Mutations in a minibinder designed against a phage tail protein

The target was a phage tail protein from Alphaproteobacteria, possibly a single domain of it.

Target sequence: MTLEEMLAQRDALLAARFRGVRTVEIDGRRVTYASDAEMAAALTDLERRIAATREGGRKRRILTSASKGL

Starting binder sequence: SARALRRLLERLLRAKSPGERRRIERALRQILQVLSEEDLEEIFRARSLEEIIRILERIRRRYMRRNSKPEIRRFIREYYNTAIRAIRQ

Predicted structure:
Amino acid sequence: MTLEEMLAQRDALLAARFRGVRTVEIDGRRVTYASDAEMAAALTDLERRIAATREGGRKRRILTSASKGL
Amino acid sequence: SARALRRLLERLLRAKSPGERRRIERALRQILQVLSEEDLEEIFRARSLEEIIRILERIRRRYMRRNSKPEIRRFIREYYNTAIRAIRQ
């Protein structure tokens, strides 16, 4: 799953939460959460995955920036 | 991206054919994924960028009234303010 896909899923979860709905479409599938607390837990897990993906990409970008200069 | 949003909205306001309009609407739905279908339809019917800004401000106020959790309110502000800034630039 790409970073762009994970960010879209994060936004979908947040949007569902502020609209007061418990059903979100993820990867063409409908996911229905039992509660807002379950959605919050899913969001926390997704944020961790996003951070891990960014850390890997940041390491690559640091190397690329060094080769291009400042 | 922010620049893509404004450009697509300008193209929407100028669209001459139903096919061109449908393509632009599809692209806008991808950028504005957070908005409900009802809110998107209101934006698509707008006649100016100023009207679109007013619609976004109204939607932001509605969801701010309905939500009390700080992290949710922060997301609402950040998302809608970013969209509004993009249109104003």
């Amino acid at each position: 799953m790409t970073l762009e896909e994970m960010l879209a899923q994060r936004d979908a979860l947040l949007a569902a939460r502020f609209r007061g709905v418990r059903t979100v479409e993820i990867d063409g599938r409908r996911v229905t959460y039992a509660s807002d607390a379950e959605m919050a837990a899913a969001l926390t897990d997704l944020e961790r995955r996003i951070a891990a993906t960014r850390e890997g990409g940041r390491k690559r970008r640091i190397l690329t920036s060094a080769s291009k200069g400042l | 991206s922010a620049r893509a949003l404004r450009r697509l909205l300008e193209r929407l306001l100028r669209a001459k054919s139903p096919g061109e309009r449908r393509r632009i609407e599809r692209a806008l739905r991808q950028i504005l994924q957070v908005l409900s279908e009802e809110d998107l339809e209101e934006i698509f019917r707008a006649r100016s960028l100023e009207e679109i800004i007013r619609i976004l401000e109204r939607i932001r106020r509605r969801y701010m009234r309905r939500n009390s959790k700080p992290e949710i309110r922060r997301f609402i502000r950040e998302y809608y303010n970013t969209a509004i800034r993009a249109i104003r630039q």

All structures and changes in binding were computed, not measured, and reflect how a structure prediction model judged each interface.

The first mutant had serine in place of Ile72, in helix 5 of the binder. The starting design could not be placed reliably on the target, so the isoleucine had no assignable contacts. The mutation was predicted to be deleterious. The mutant could not be placed either, which left no structural explanation, and the starting design remained the parent, the best design so far.

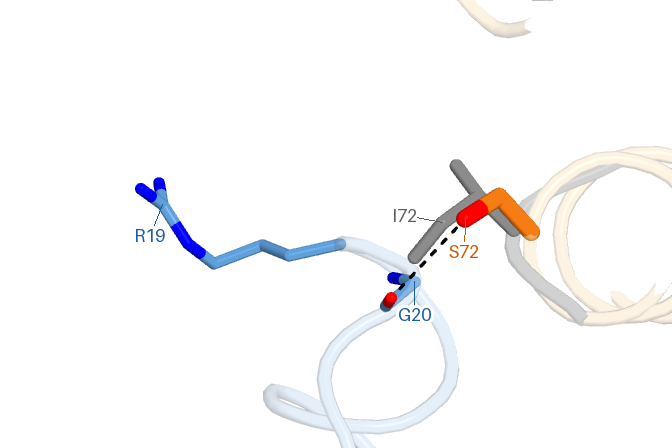
Serine (orange) in place of binder Ile72 (gray), with target Arg19 and Gly20 (blue) and the parent laid onto the mutant's pose. Dashes in these pictures mark polar contacts in a single prediction; only those that persist from model to model count as bonds in the text.

Glycine in place of the binder's loop residue Ser36 was combined with valine in place of Ile72; neither original residue had defined contacts. The pair was predicted to be beneficial and became the parent. A defined binding mode now appeared, with Val72 against target Arg17 and Phe18 and Gly36 grazing target Arg19. Valine may offer a nonpolar surface that serine lacks while fitting more easily than isoleucine, but the two mutations were not separated.

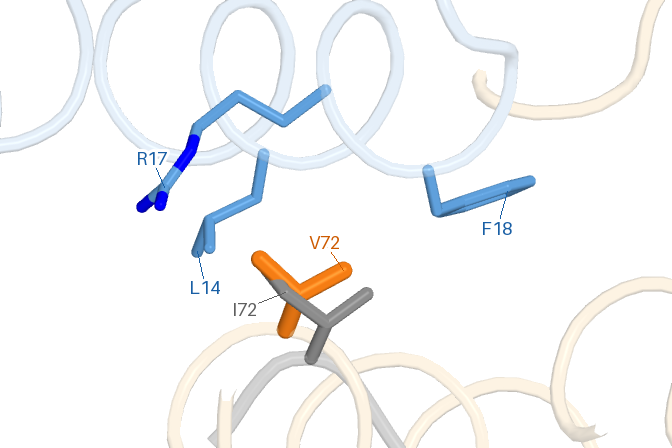
Valine in place of binder Ile72, with target Leu14, Arg17 and Phe18.

Methionine was introduced in place of both Val34 and Phe75. The loop residue Val34 had touched target Ala15 and Phe18 and made a backbone hydrogen bond to Arg19, while Phe75 in helix 5 had covered target Asp11, Leu14, Ala15 and Phe18. This mutant was predicted to be strongly deleterious. It had no reliable placement, perhaps because flexible methionines reproduced the shapes of the more rigid originals poorly, although either mutation could have been responsible.

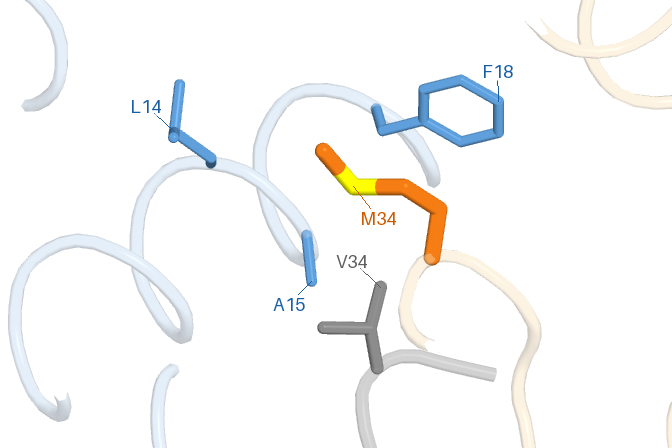
Methionine in place of binder Val34, with target Leu14, Ala15 and Phe18.

Arginine in place of Gly36, which had only brushed target Arg19, was predicted to be deleterious. The binding mode became uncertain. A long, positively charged side chain beside the target's arginine could have caused repulsion or crowding.

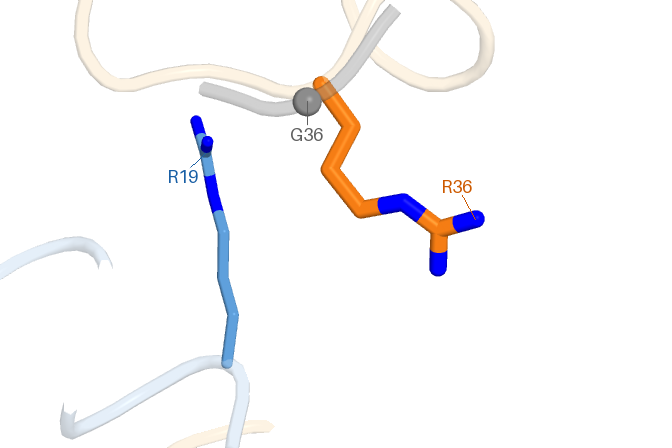
Arginine in place of binder Gly36, with target Arg19.

The next mutant carried leucine in place of Val34, the residue that lay against target Ala15 and Phe18 and formed a backbone hydrogen bond to Arg19. The mutation was predicted to be strongly beneficial and was carried forward. Leu34 rested against target Asp11 and Ala15, without valine's Phe18 contact or hydrogen bond. Its longer side chain apparently reached one turn further along the target helix, where it may have fitted more closely.

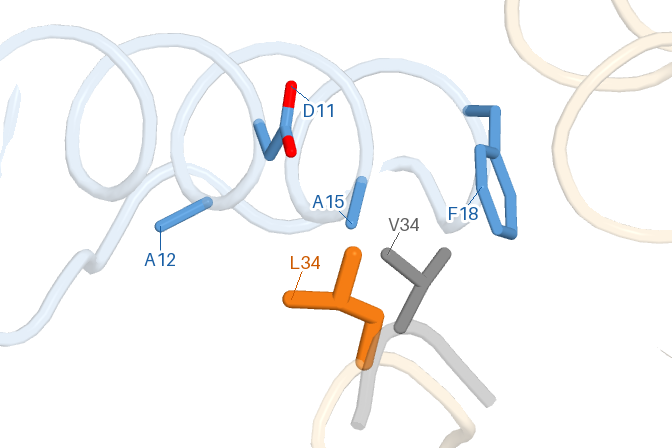
Leucine in place of binder Val34, with target Asp11, Ala12, Ala15 and Phe18.

A triple mutant had alanine in place of Arg7, proline in place of Leu34 and aspartate in place of Tyr63. Arg7 in helix 1 had no persistent target contact, Leu34 had met target Asp11 and Ala15, and Tyr63 in helix 4 had leaned on target Phe18 and Arg19. Together, the mutations were predicted to be strongly deleterious. No dependable complex was obtained. Proline may have distorted the loop, and aspartate would have put a charge beside the target's Phe18 ring, but their individual effects were unresolved.

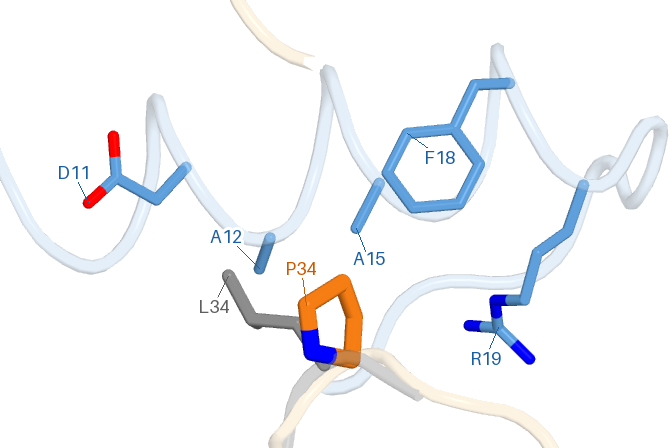
Proline in place of binder Leu34, laid onto the parent's pose, with target Asp11, Ala12, Ala15, Phe18 and Arg19.

Serine in place of Asn81, a helix 5 residue with no lasting target contact, was predicted to be neutral. The serine also stayed clear of the target, which probably explained the tolerance, and the parent was kept.

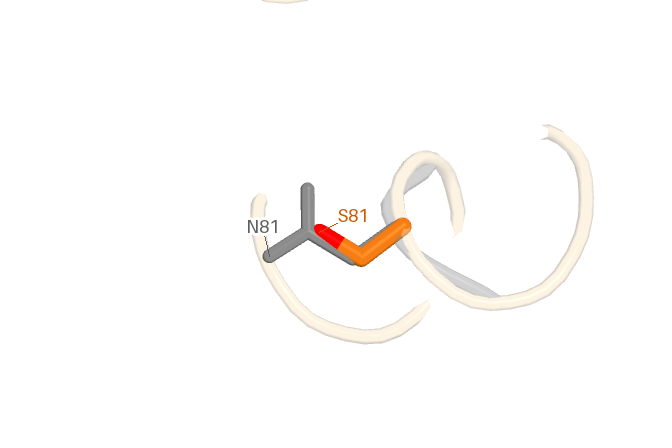
Serine in place of binder Asn81, with no target residue near enough to show.

Serine in place of Asn81 was then paired with serine in place of Gly36; of the two original residues, only the glycine had reached the target, lightly touching Arg19. This combination was predicted to be strongly deleterious. Ser36 kept that marginal contact, Ser81 made none, and binder Glu71 gained packing against target Arg17. Because Ser81 alone had been neutral, the result pointed to Ser36 or the pairing, but the contacts did not explain it.

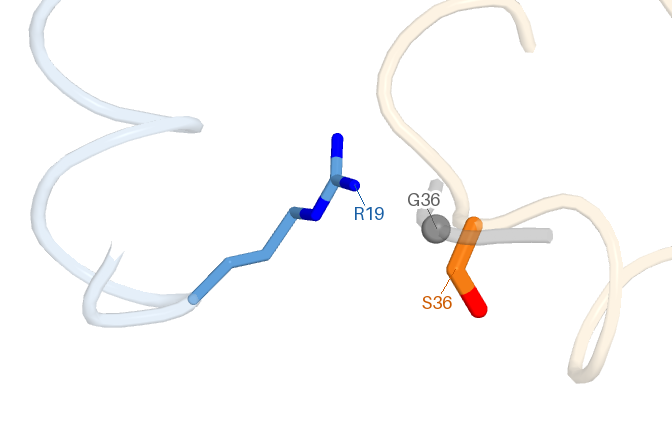
Serine in place of binder Gly36, with target Arg19.

Alanine in place of Gln33 in the loop and methionine in place of Thr82 in helix 5 altered two residues that had not steadily engaged the target. The mutant was predicted to be neutral and was not retained. Neither new side chain engaged the target, consistent with both positions lying outside the interface.

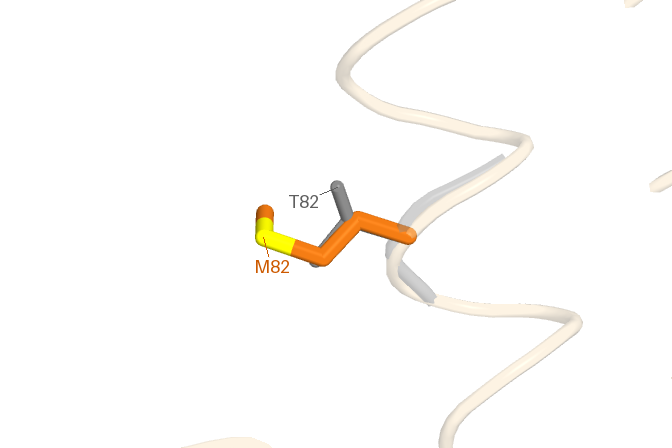
Methionine in place of binder Thr82, with no target residue near enough to show.

Another mutant combined leucine in place of Asn67, isoleucine in place of Phe75 and threonine in place of Tyr80. All three original residues had touched target Phe18. The loop residue Asn67 had also hydrogen-bonded to its backbone, and Phe75 had extended over target Asp11, Leu14 and Ala15. The set was predicted to be strongly deleterious, and the binder lost its defined position. Leucine's side chain cannot make that hydrogen bond, and two aromatic rings were removed from helix 5, so the pocket around target Phe18 was probably disrupted, though no single mutation could be blamed.

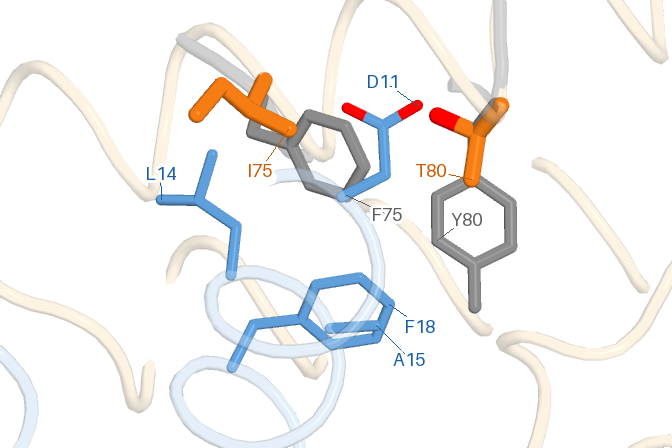
Isoleucine and threonine in place of binder Phe75 and Tyr80, laid onto the parent's pose, with target Asp11, Leu14, Ala15 and Phe18.

Tryptophan in place of Tyr63 was tested with aspartate in place of Glu71. The tyrosine had contacted target Phe18 and Arg19, and the glutamate, in helix 5, had formed a salt bridge with target Arg17. These mutations were predicted to be strongly deleterious. The complex could no longer be modelled with confidence, although aromatic character and charge were conserved. Tryptophan may have been too bulky, aspartate too short to reach the arginine, or both.

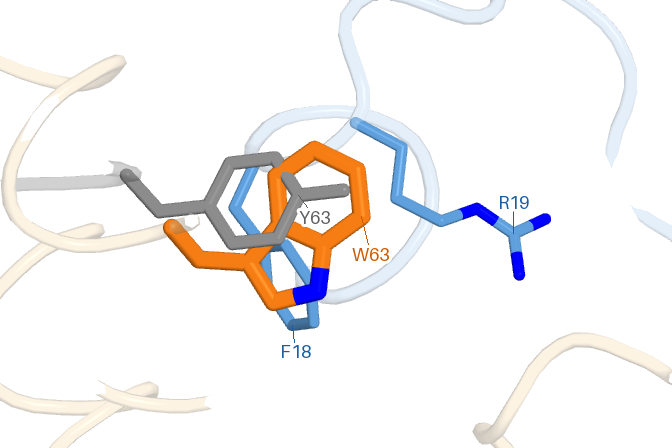
Tryptophan in place of binder Tyr63, with target Phe18 and Arg19.

Valine in place of Ile76, which had pressed against target Phe18 from helix 5, was predicted to be strongly deleterious. Val76 made no consistent target contact, and the binder shifted. Valine is only one carbon smaller, suggesting that isoleucine's full length was needed to reach the target's ring.

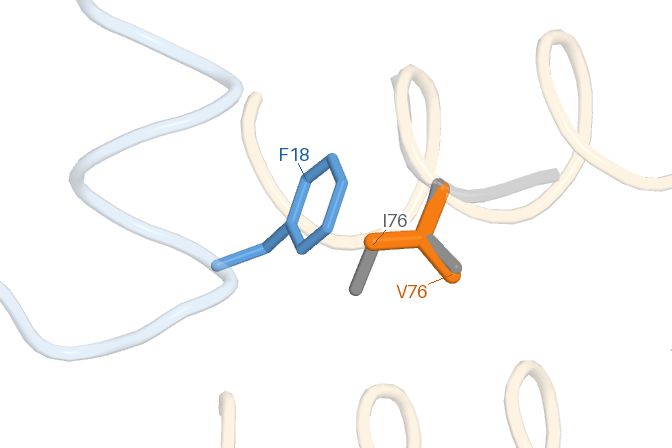
Valine in place of binder Ile76, with target Phe18.

Alanine in place of Gln33, serine in place of Gly36 and aspartate in place of Ile59 in helix 4 were introduced together. Only Gly36 had made even a slight steady contact, with target Arg19. The mutant was predicted to be beneficial and became the parent. Ser36 grazed the same arginine while Ala33 and Asp59 stayed off the target, so the contacts did not account for the gain. Ala33 had earlier appeared in a neutral mutant and Ser36 in a strongly deleterious one, whereas Asp59 was never tested alone. The effect of position 36 therefore seemed to depend on the rest of the sequence.

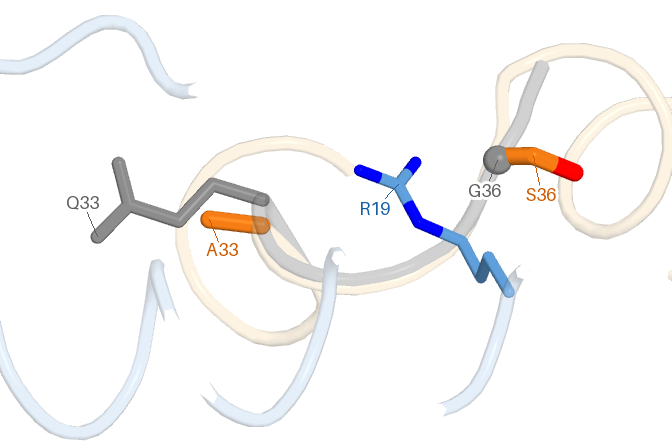
Serine in place of binder Gly36 and alanine in place of binder Gln33, with target Arg19.

Isoleucine was put in place of both Leu35, a loop residue in slight contact with target Arg19, and Tyr63, which had lain against target Phe18 and Arg19. The double mutation was predicted to be strongly deleterious. As with the other mutants lacking Tyr63, no reliable binding mode emerged. This suggested a need for tyrosine's particular shape, although it was never replaced on its own.

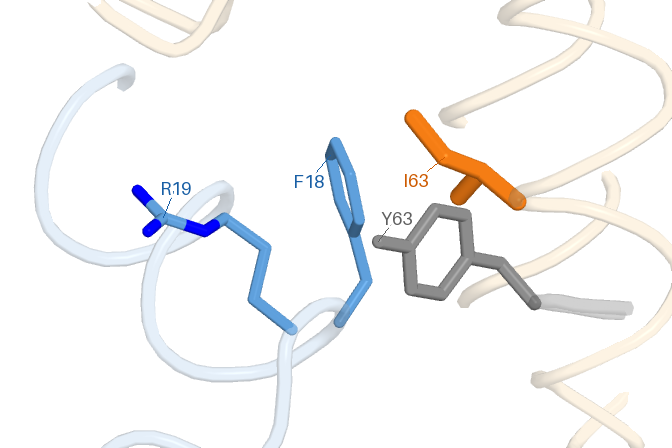
Isoleucine in place of binder Tyr63, with target Phe18 and Arg19.

Leucine in place of Phe75 removed the ring that had spanned target Asp11, Leu14, Ala15 and Phe18. This single mutation was predicted to be strongly deleterious. Leu75 only skimmed target Leu14, Arg17 and Phe18. Binder Leu34 exchanged target Ala15 for Leu14 and Phe18, binder Lys69 met target Asp36, and binder Asn67 and Val72 lost their packing against target Phe18. The broad, flat ring therefore seemed to organize the neighboring contacts, in keeping with the earlier mutants containing methionine or isoleucine here.

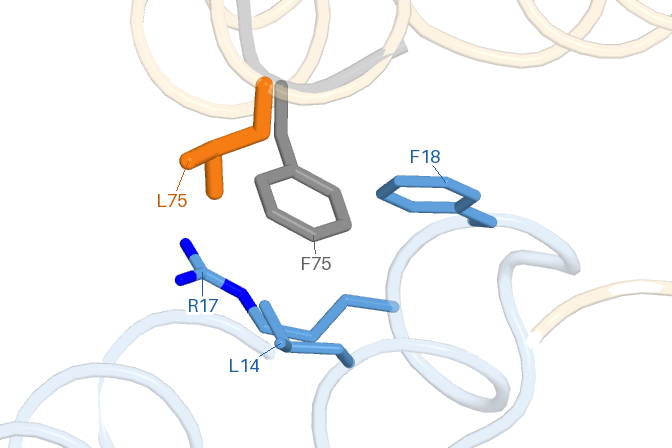
Leucine in place of binder Phe75, with target Leu14, Arg17 and Phe18 and the parent laid onto the mutant's pose.

Methionine in place of Leu35, which had brushed target Arg19, was combined with serine in place of Asn81, which had no steady partner on the target. The pair was predicted to be neutral, and the parent was kept. Met35 preserved the light contact and Ser81 made none, suggesting that both positions were peripheral.

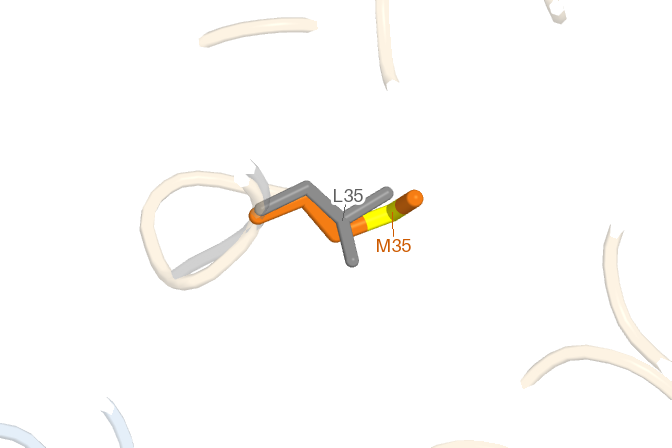
Methionine in place of binder Leu35, with the parent laid onto the mutant's pose and no target residue near enough to show.

The best design carried alanine in place of Gln33, leucine in place of Val34, aspartate in place of Ile59 and valine in place of Ile72, with position 36 restored to serine. Its interface was modelled confidently and was predicted to be far better than that of the starting design.

Final binder sequence: SARALRRLLERLLRAKSPGERRRIERALRQILALLSEEDLEEIFRARSLEEIIRILERDRRRYMRRNSKPEVRRFIREYYNTAIRAIRQ

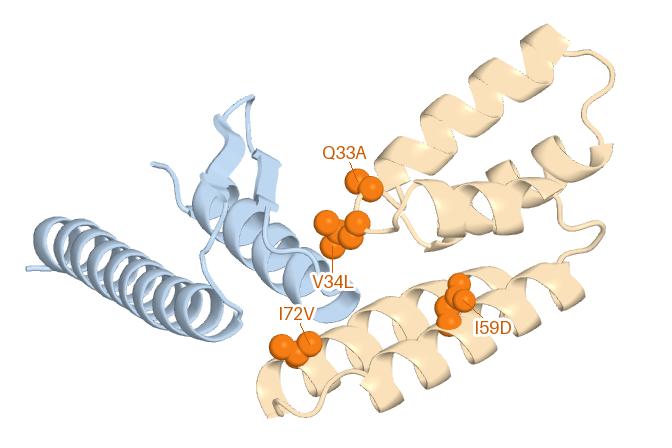
The final complex, with the target in pale blue, the binder in pale orange and side chains differing from the start as orange spheres.

Overall, the predictions favored a binder that surrounded target Phe18 with closely fitted aromatic and aliphatic side chains: Tyr63, Val72, Phe75, Ile76 and Tyr80. Binder Leu34 extended this surface to target Asp11 and Ala15, while binder Asn67 hydrogen-bonded to the backbone of target Phe18 and binder Glu71 paired with target Arg17. Single mutations gave the clearest support for leucine at 34, phenylalanine at 75 and isoleucine at 76; the other preferences rested on modelled contacts and combined mutations. The predictions disfavored smaller side chains at 75 and 76, serine at 72, arginine at 36, and combinations that replaced Tyr63, Asn67, Glu71 or Tyr80, even when the replacements were chemically similar.